The target is a bacterial winged helix-turn-helix transcriptional regulator.

Target sequence: MTNESPECQDIHAHGGNIRTIEGVSDATLEKAARIFRALGDPARLRILTVLSQGEACVSELATKDQLSTVSQRLRVLHSEDIVRRKRNGKHIIYSLADRHVVEMILNALDHAGETPPAE

Starting binder sequence: MSDKEYKEFVKEFIDENNVDIQDLLWDKEGIEERLEKIKKKVFKKAKRKGMSPEDGIEAFRRLMEKIFGFSQ

The two are predicted to dock like this:
Amino acid sequence: MTNESPECQDIHAHGGNIRTIEGVSDATLEKAARIFRALGDPARLRILTVLSQGEACVSELATKDQLSTVSQRLRVLHSEDIVRRKRNGKHIIYSLADRHVVEMILNALDHAGETPPAE
Amino acid sequence: MSDKEYKEFVKEFIDENNVDIQDLLWDKEGIEERLEKIKKKVFKKAKRKGMSPEDGIEAFRRLMEKIFGFSQ
């Protein structure tokens, strides 16, 4: 008896316990890569850390920086769907786009803040 | 006017005009026209507060510094 099937399934996922990426398109991988590149900046991460605690306007995010600088950072984050931007009366309010983004930010910060195991 | 009074003026102005300022920074189209509208609003607010024309000019300069980091 053989533990092997005909060879045509070598190109595609098959019934074995083989990891596949059939459910992840190249477009999805490119989007995910862009998200991680957008997160790869401490100044943008600082904004995201504040937003993980609740929504904020640009003035609340720009305590030490010029508004143009903070707005540029927010534009980058918004272009990758990491933050949402909405009008609330006389103010523009920013928030993290969804629960997945919140979890990503909090997990990254938790991991980065971990103390290495004692030797 | 004192440094503290200018800072409070700029803070109030940004709060009152948050949407217009955010739109100006977000959309490059028409930035000169939007800056002119912002300038007019600064001088209107300064006049309502009894500020001299010179104080209005300085308030606008400080606003531009807060928004862009340089005087224009």

All structures and changes in binding described here are computational predictions, not experimental observations.

## Variant 1: Ile14Lys

Q: Is predicted binding up, down or flat after Ile14Lys in the starting binder?

A: Down, sharply. In the template, meaning the best design so far, Ile14 of the first helix rests against target Leu67. With lysine, the binder has no reliable placement, plausibly because a charge suits this hydrophobic contact poorly.

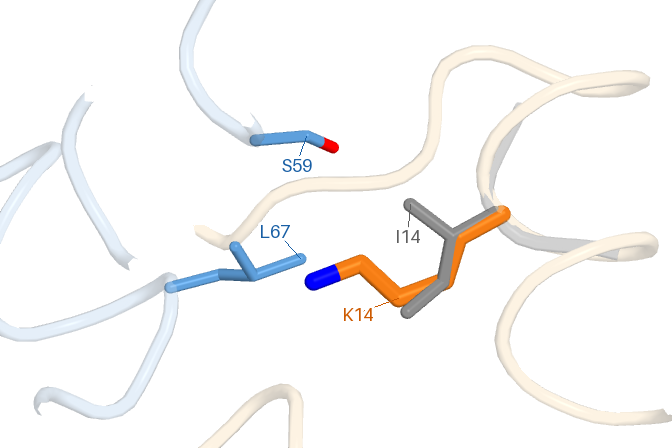
Ile14Lys overlaid on the template's pose near target Ser59 and Leu67, with the old side chain gray, the new one orange and target residues blue. Dashes in these pictures mark polar contacts in a single prediction; only those that persist from model to model count as bonds in the text.

## Variant 2: Leu25Tyr

Q: What is the predicted binding outcome of Leu25Tyr?

A: A large reduction. Binder Leu25, also in the first helix, fits against target Leu67, Ser68 and Ser71, while its backbone hydrogen-bonds to target Arg75. The variant's position is uncertain, but the site may be too tight for an aromatic ring.

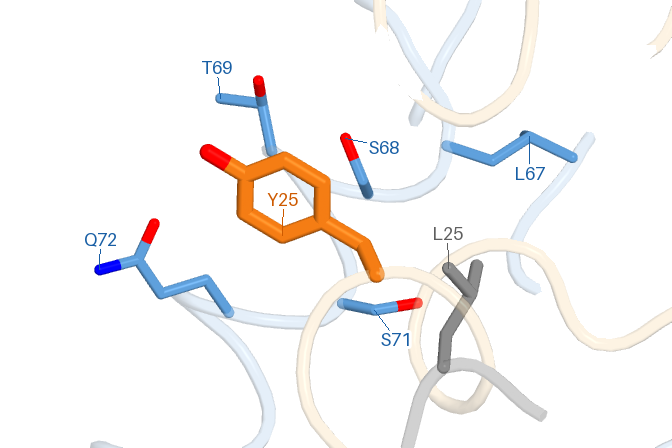
Leu25Tyr overlaid on the template's pose, with target Leu67, Ser68 and Ser71.

## Variant 3: Lys66Arg

Q: Is Lys66Arg expected to outperform the template at binding?

A: Yes, it outperforms. In the binder's third helix, Lys66 hydrogen-bonds to the backbone of target Ala62, Asp65 and Leu67. Arginine keeps these bonds and also leans against target Leu67. That added packing may explain the gain, which comes even though binder Lys28 now approaches the like-charged target Arg75. Lys66Arg joins the template.

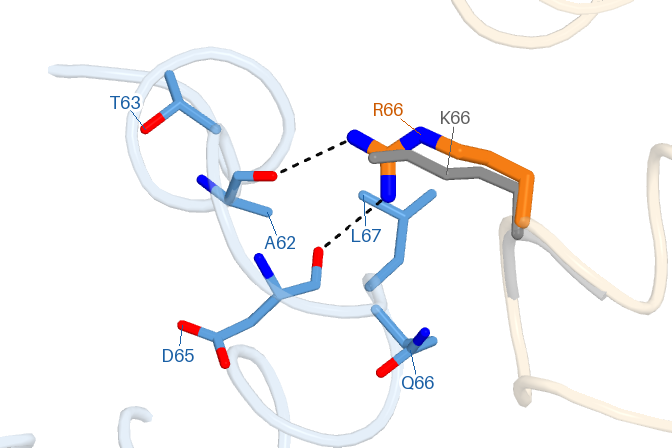
Lys66Arg beside target Ala62, Asp65 and Leu67.

## Variant 4: Gly69Ser

Q: If Gly69Ser is the only difference from the template, does modelled binding remain the same?

A: No, it decreases. Gly69, in a binder loop, only grazes target Gln66, and serine adds equally faint contact with target Ser68 and Thr69. These contacts do not explain the loss; perhaps the loop needs glycine's flexibility.

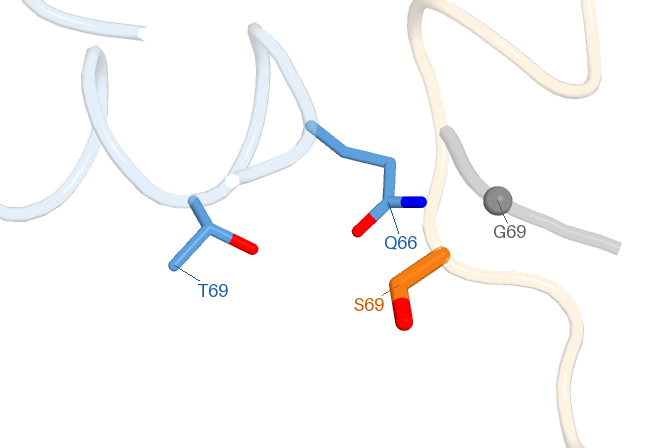
Gly69Ser near target Gln66 and Thr69.

## Variant 5: Lys41Arg + Ile67Leu

Q: Does Lys41Arg + Ile67Leu raise, lower or preserve predicted binding?

A: It raises it. Position 41, in the binder's second helix, has no lasting target contact before or after. In the third helix, the new binder Leu67 keeps the backbone hydrogen bonding to target Ser68 and trades a backbone bond with target Leu67 for packing against it. Binder Leu25 loses touch with target Ser71. The leucine pairing is a plausible cause, but neither replacement is tested alone. Both enter the template.

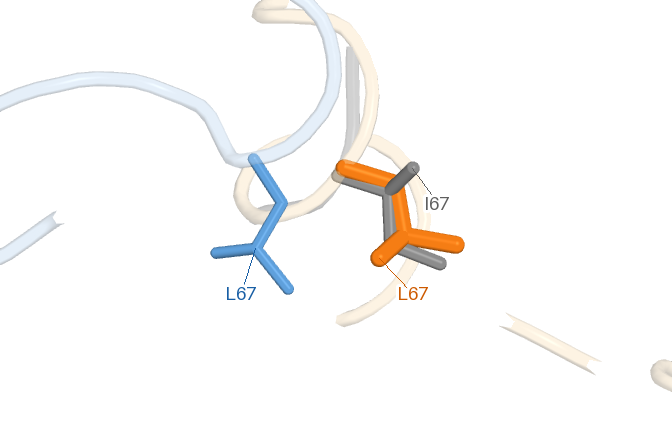
Ile67Leu beside the target's Leu67.

## Variant 6: Val19Glu + Leu25Lys

Q: Up, down or flat: where does computed binding go after Val19Glu + Leu25Lys?

A: Far down. In the binder's first helix, Val19 nestles among target Arg87, Lys90, His91 and Ile92, while Leu25 meets target Leu67 and Ser68. Both nonpolar side chains become longer and charged, and no dependable binding arrangement emerges. Either replacement could be responsible.

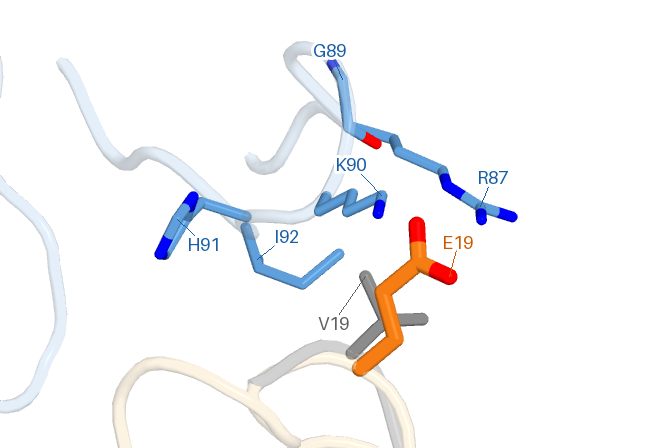
Val19Glu overlaid on the template's pose, with target Arg87, Lys90, His91 and Ile92.

## Variant 7: Val19Gln + Trp26Tyr

Q: What does Val19Gln + Trp26Tyr do to predicted binding?

A: It brings a large reduction. Trp26, in the binder's first helix, spreads across target Leu74, Arg75, His78, Arg85 and Tyr94. The smaller tyrosine keeps the arginine contacts and hydrogen-bonds to His78, but no longer reaches Leu74 or Tyr94.

Binder Gln19 gives up contact with target His91 and gains a backbone bond with target Lys90, while binder Gln22 loses its hydrogen bonds to target Arg85 and Tyr94. Reduced aromatic coverage may matter, though the replacements' effects cannot be separated.

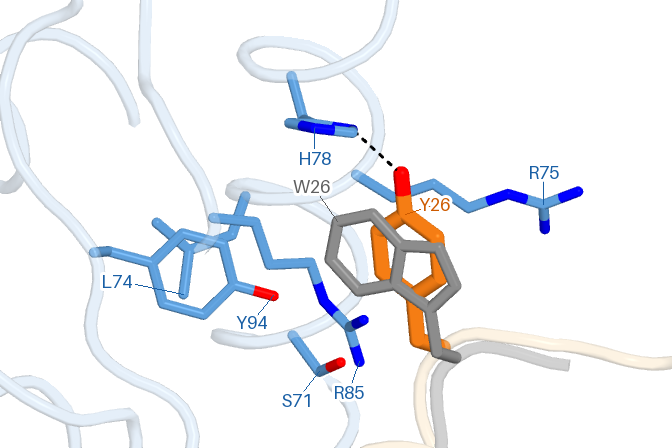
Trp26Tyr among target Leu74, Arg75, His78, Arg85 and Tyr94.

## Variant 8: Leu25Trp

Q: Does Leu25Trp outperform the template in modelled binding?

A: No, it underperforms by a wide margin. Leucine lies against target Leu67 and Ser68, whereas tryptophan leaves the binder without a convincing position. Together with the tyrosine result, this suggests that hydrophobic character cannot make up for excess bulk here.

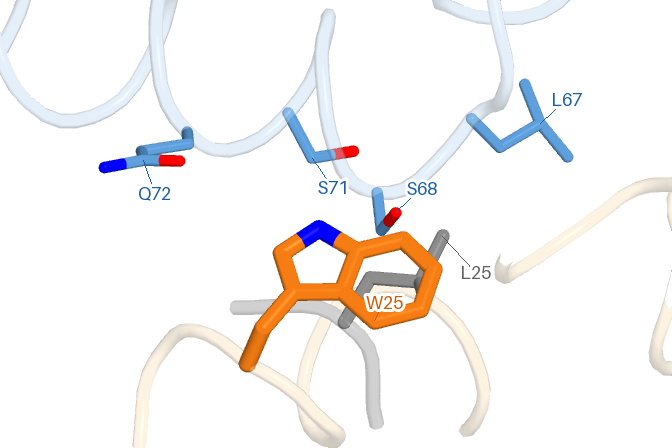
Leu25Trp with target Leu67, Ser68, Ser71 and Gln72.

## Variant 9: Asp15Ser

Q: With Asp15Ser as the only change to the template, is binding expected to stay the same?

A: No, it falls. Asp15, in the binder's first helix, hydrogen-bonds to target His91 through both side chain and backbone. Serine merely brushes that histidine, probably because its shorter, uncharged side chain is a poorer partner.

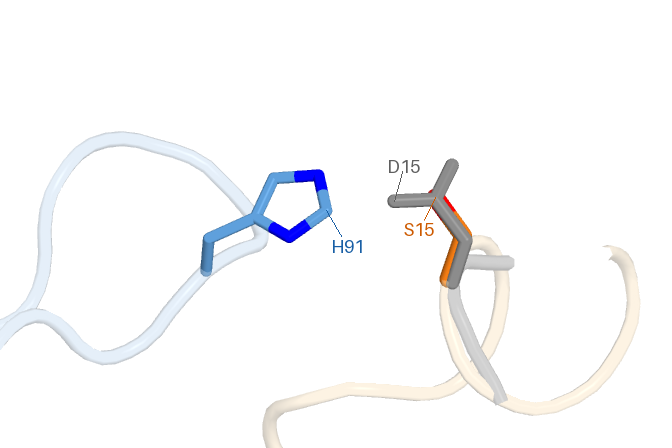
Asp15Ser beside target His91.

## Variant 10: Glu65Arg

Q: Does Glu65Arg raise, lower or preserve computed binding?

A: It roughly preserves it. Either residue at this position in the binder's third helix only skims target Gln66, which may be why reversing the charge matters so little. The template keeps Glu65.

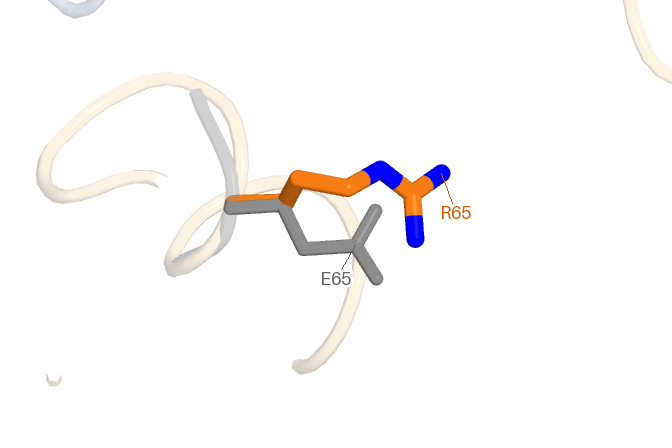
Glu65Arg, with no target residue close enough to be drawn.

## Variant 11: Val19Leu

Q: After Val19Leu, is predicted binding up, down or flat?

A: Down. Like valine, leucine contacts target Arg87, Lys90, His91 and Ile92, but the backbone of binder Gln22 loses its hydrogen bond to target Arg85. The longer side chain may nudge the helix out of its preferred seat.

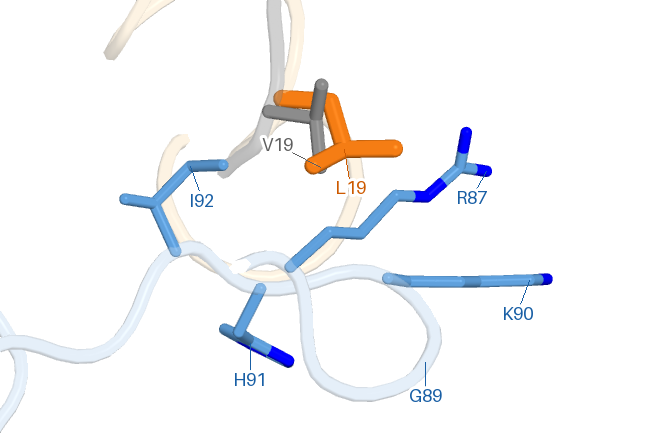
Val19Leu among target Arg87, Lys90, His91 and Ile92.

## Variant 12: Asp15Lys + Asn18Leu

Q: What binding outcome is predicted for Asp15Lys + Asn18Leu?

A: A steep reduction. Binder Asp15 hydrogen-bonds to target His91. Asn18, a helical turn along, touches the same histidine and hydrogen-bonds to the backbone of target Ile92. The variant cannot be placed with confidence. Leucine's side chain cannot form hydrogen bonds, and lysine brings positive charge toward a basic region, so both may contribute.

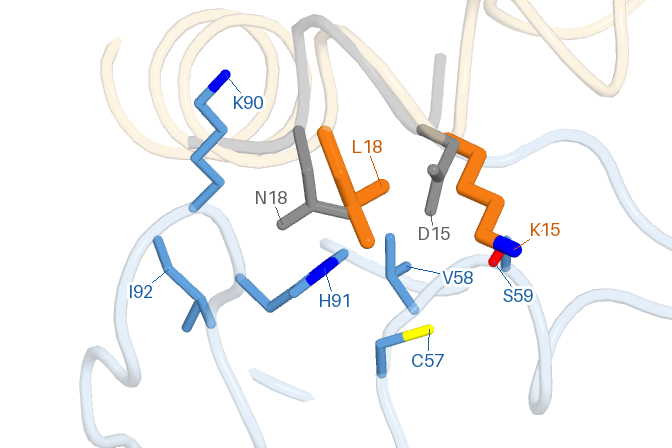
Asp15Lys + Asn18Leu near target Val58, Lys90, His91 and Ile92.

## Variant 13: Val19Leu + Phe68Gly

Q: Is Val19Leu + Phe68Gly predicted to bind better than the template?

A: No, it does far worse. Binder Val19 sits against target Arg87 and Lys90 through Ile92, and Phe68, in the third helix, rests on target Ser68. The variant yields no trustworthy arrangement. Since Val19Leu alone costs less, Phe68Gly probably adds harm by removing packing or loosening the helix.

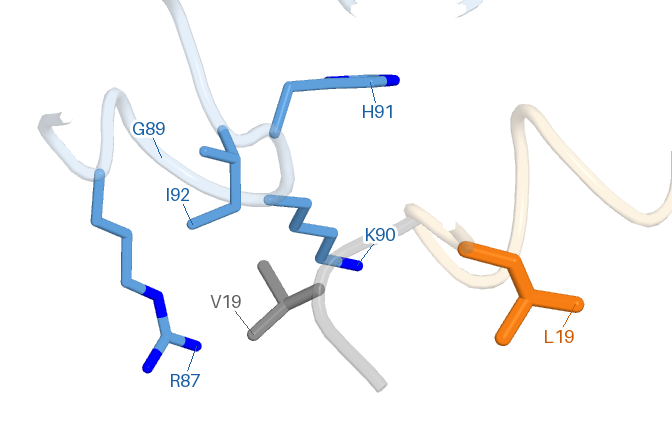
Val19Leu overlaid on the template's pose, with target Arg87, Lys90, His91 and Ile92.

## Variant 14: Gln22Asp

Q: If only Gln22Asp separates a variant from the template, does predicted binding remain the same?

A: No, it increases greatly. Gln22, in the binder's first helix, touches target Val58 and Ile92, hydrogen-bonds to Tyr94 and reaches Arg85 through its own backbone. Aspartate gives up Val58 but forms a salt bridge with Arg85, lies against Ile92 and Tyr94, and keeps the Tyr94 hydrogen bond. Pairing a short acidic side chain with the target's arginine likely drives the gain. Gln22Asp is carried into the template.

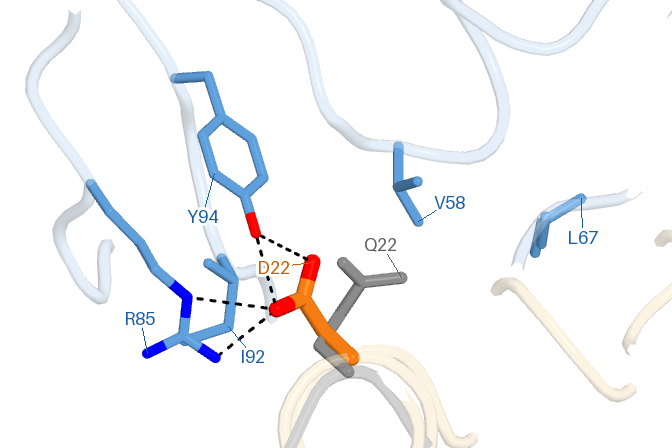
Gln22Asp with target Val58, Arg85, Ile92 and Tyr94.

## Variant 15: Val19Asp

Q: Is Val19Asp expected to raise, lower or preserve binding?

A: It preserves it, more or less. Aspartate keeps valine's contact with target Lys90 and Ile92, bonds backbone to backbone with Lys90, and forms a salt bridge with target Arg87, as binder Asp23 now does too. However, position 19 no longer rests on target His91, binder Asp15 loses its hydrogen bond to that histidine, and binder Trp26 loses its backbone bond to target Arg75. Gains and losses appear to cancel, and the template keeps Val19.

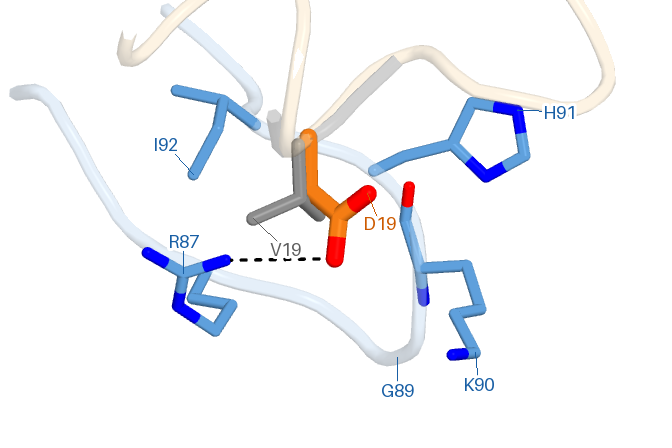
Val19Asp among target Arg87, Lys90, His91 and Ile92.

## Variant 16: Leu25Glu

Q: Does modelled binding go up, go down or stay flat after Leu25Glu?

A: It goes far down. Binder Leu25 now contacts target Leu67, Ser68 and Ser71, with a backbone hydrogen bond to Ser71. With glutamate, the complex is too uncertain to interpret. Burying a charge against the target's leucine is a likely penalty.

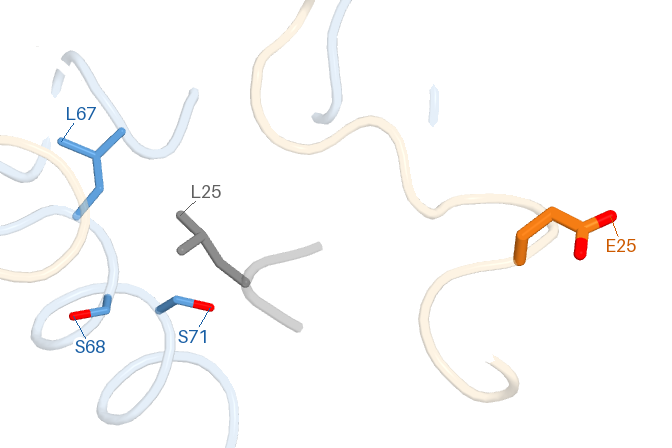
Leu25Glu overlaid on the template's pose, with target Leu67, Ser68 and Ser71.

## Variant 17: Ile14Val + Leu25Tyr

Q: Does Ile14Val + Leu25Tyr outperform the template in predicted binding?

A: No, it falls far short. Binder Ile14 and Leu25 both meet target Leu67, and shrinking one while enlarging the other gives no credible placement. Leu25Tyr alone is already very costly in the starting binder, so the effect of Ile14Val remains unknown.

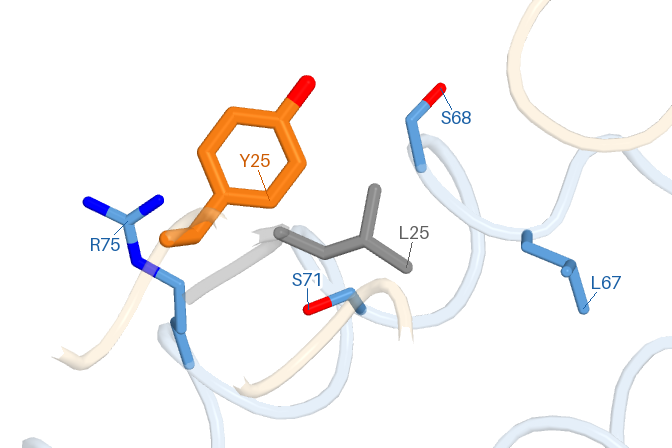
Leu25Tyr with target Leu67, Ser68, Ser71 and Arg75.

## What the target wants from a binder

The best design is variant 14, which carries Gln22Asp + Lys41Arg + Lys66Arg + Ile67Leu. It is predicted to bind far better than the starting binder, and its interface is modelled with confidence.

Final binder sequence: MSDKEYKEFVKEFIDENNVDIDDLLWDKEGIEERLEKIKKRVFKKAKRKGMSPEDGIEAFRRLMERLFGFSQ

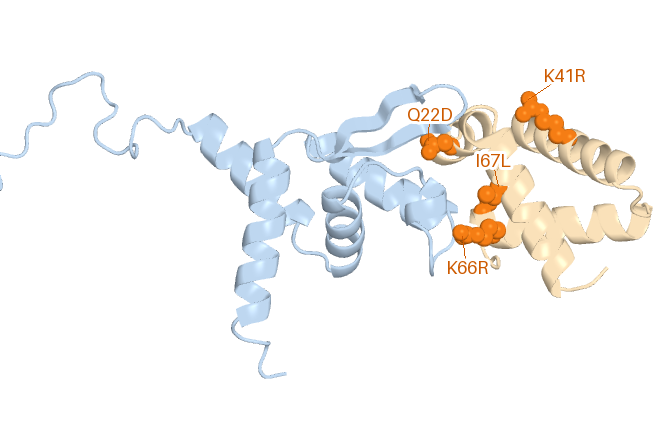
The whole final complex, with the target pale blue, the binder pale orange and side chains that differ from the start as orange spheres.

The predictions favor a first helix that offers short polar side chains to the target's strands. Binder Asp22 and Asp23 pair with target Arg85, and Asp22 also hydrogen-bonds to target Tyr94. Binder Asp15 and Asn18 engage target His91 and the Ile92 backbone. Position 19 seems to need a compact residue, since valine and aspartate do about equally well and leucine does worse.

They also favor hydrophobic packing around target Leu67, supplied by binder Ile14, Leu25 and Leu67. Binder Arg66 adds to that packing while hydrogen-bonding to the nearby target backbone. The aromatic Trp26 and Phe68 of the binder look worth keeping, although the evidence comes only from paired replacements.

The changes to avoid, by these predictions, are a charge or an aromatic ring at binder position 25, lysine at 14, a longer side chain at 19, and serine in place of Asp15 or Gly69.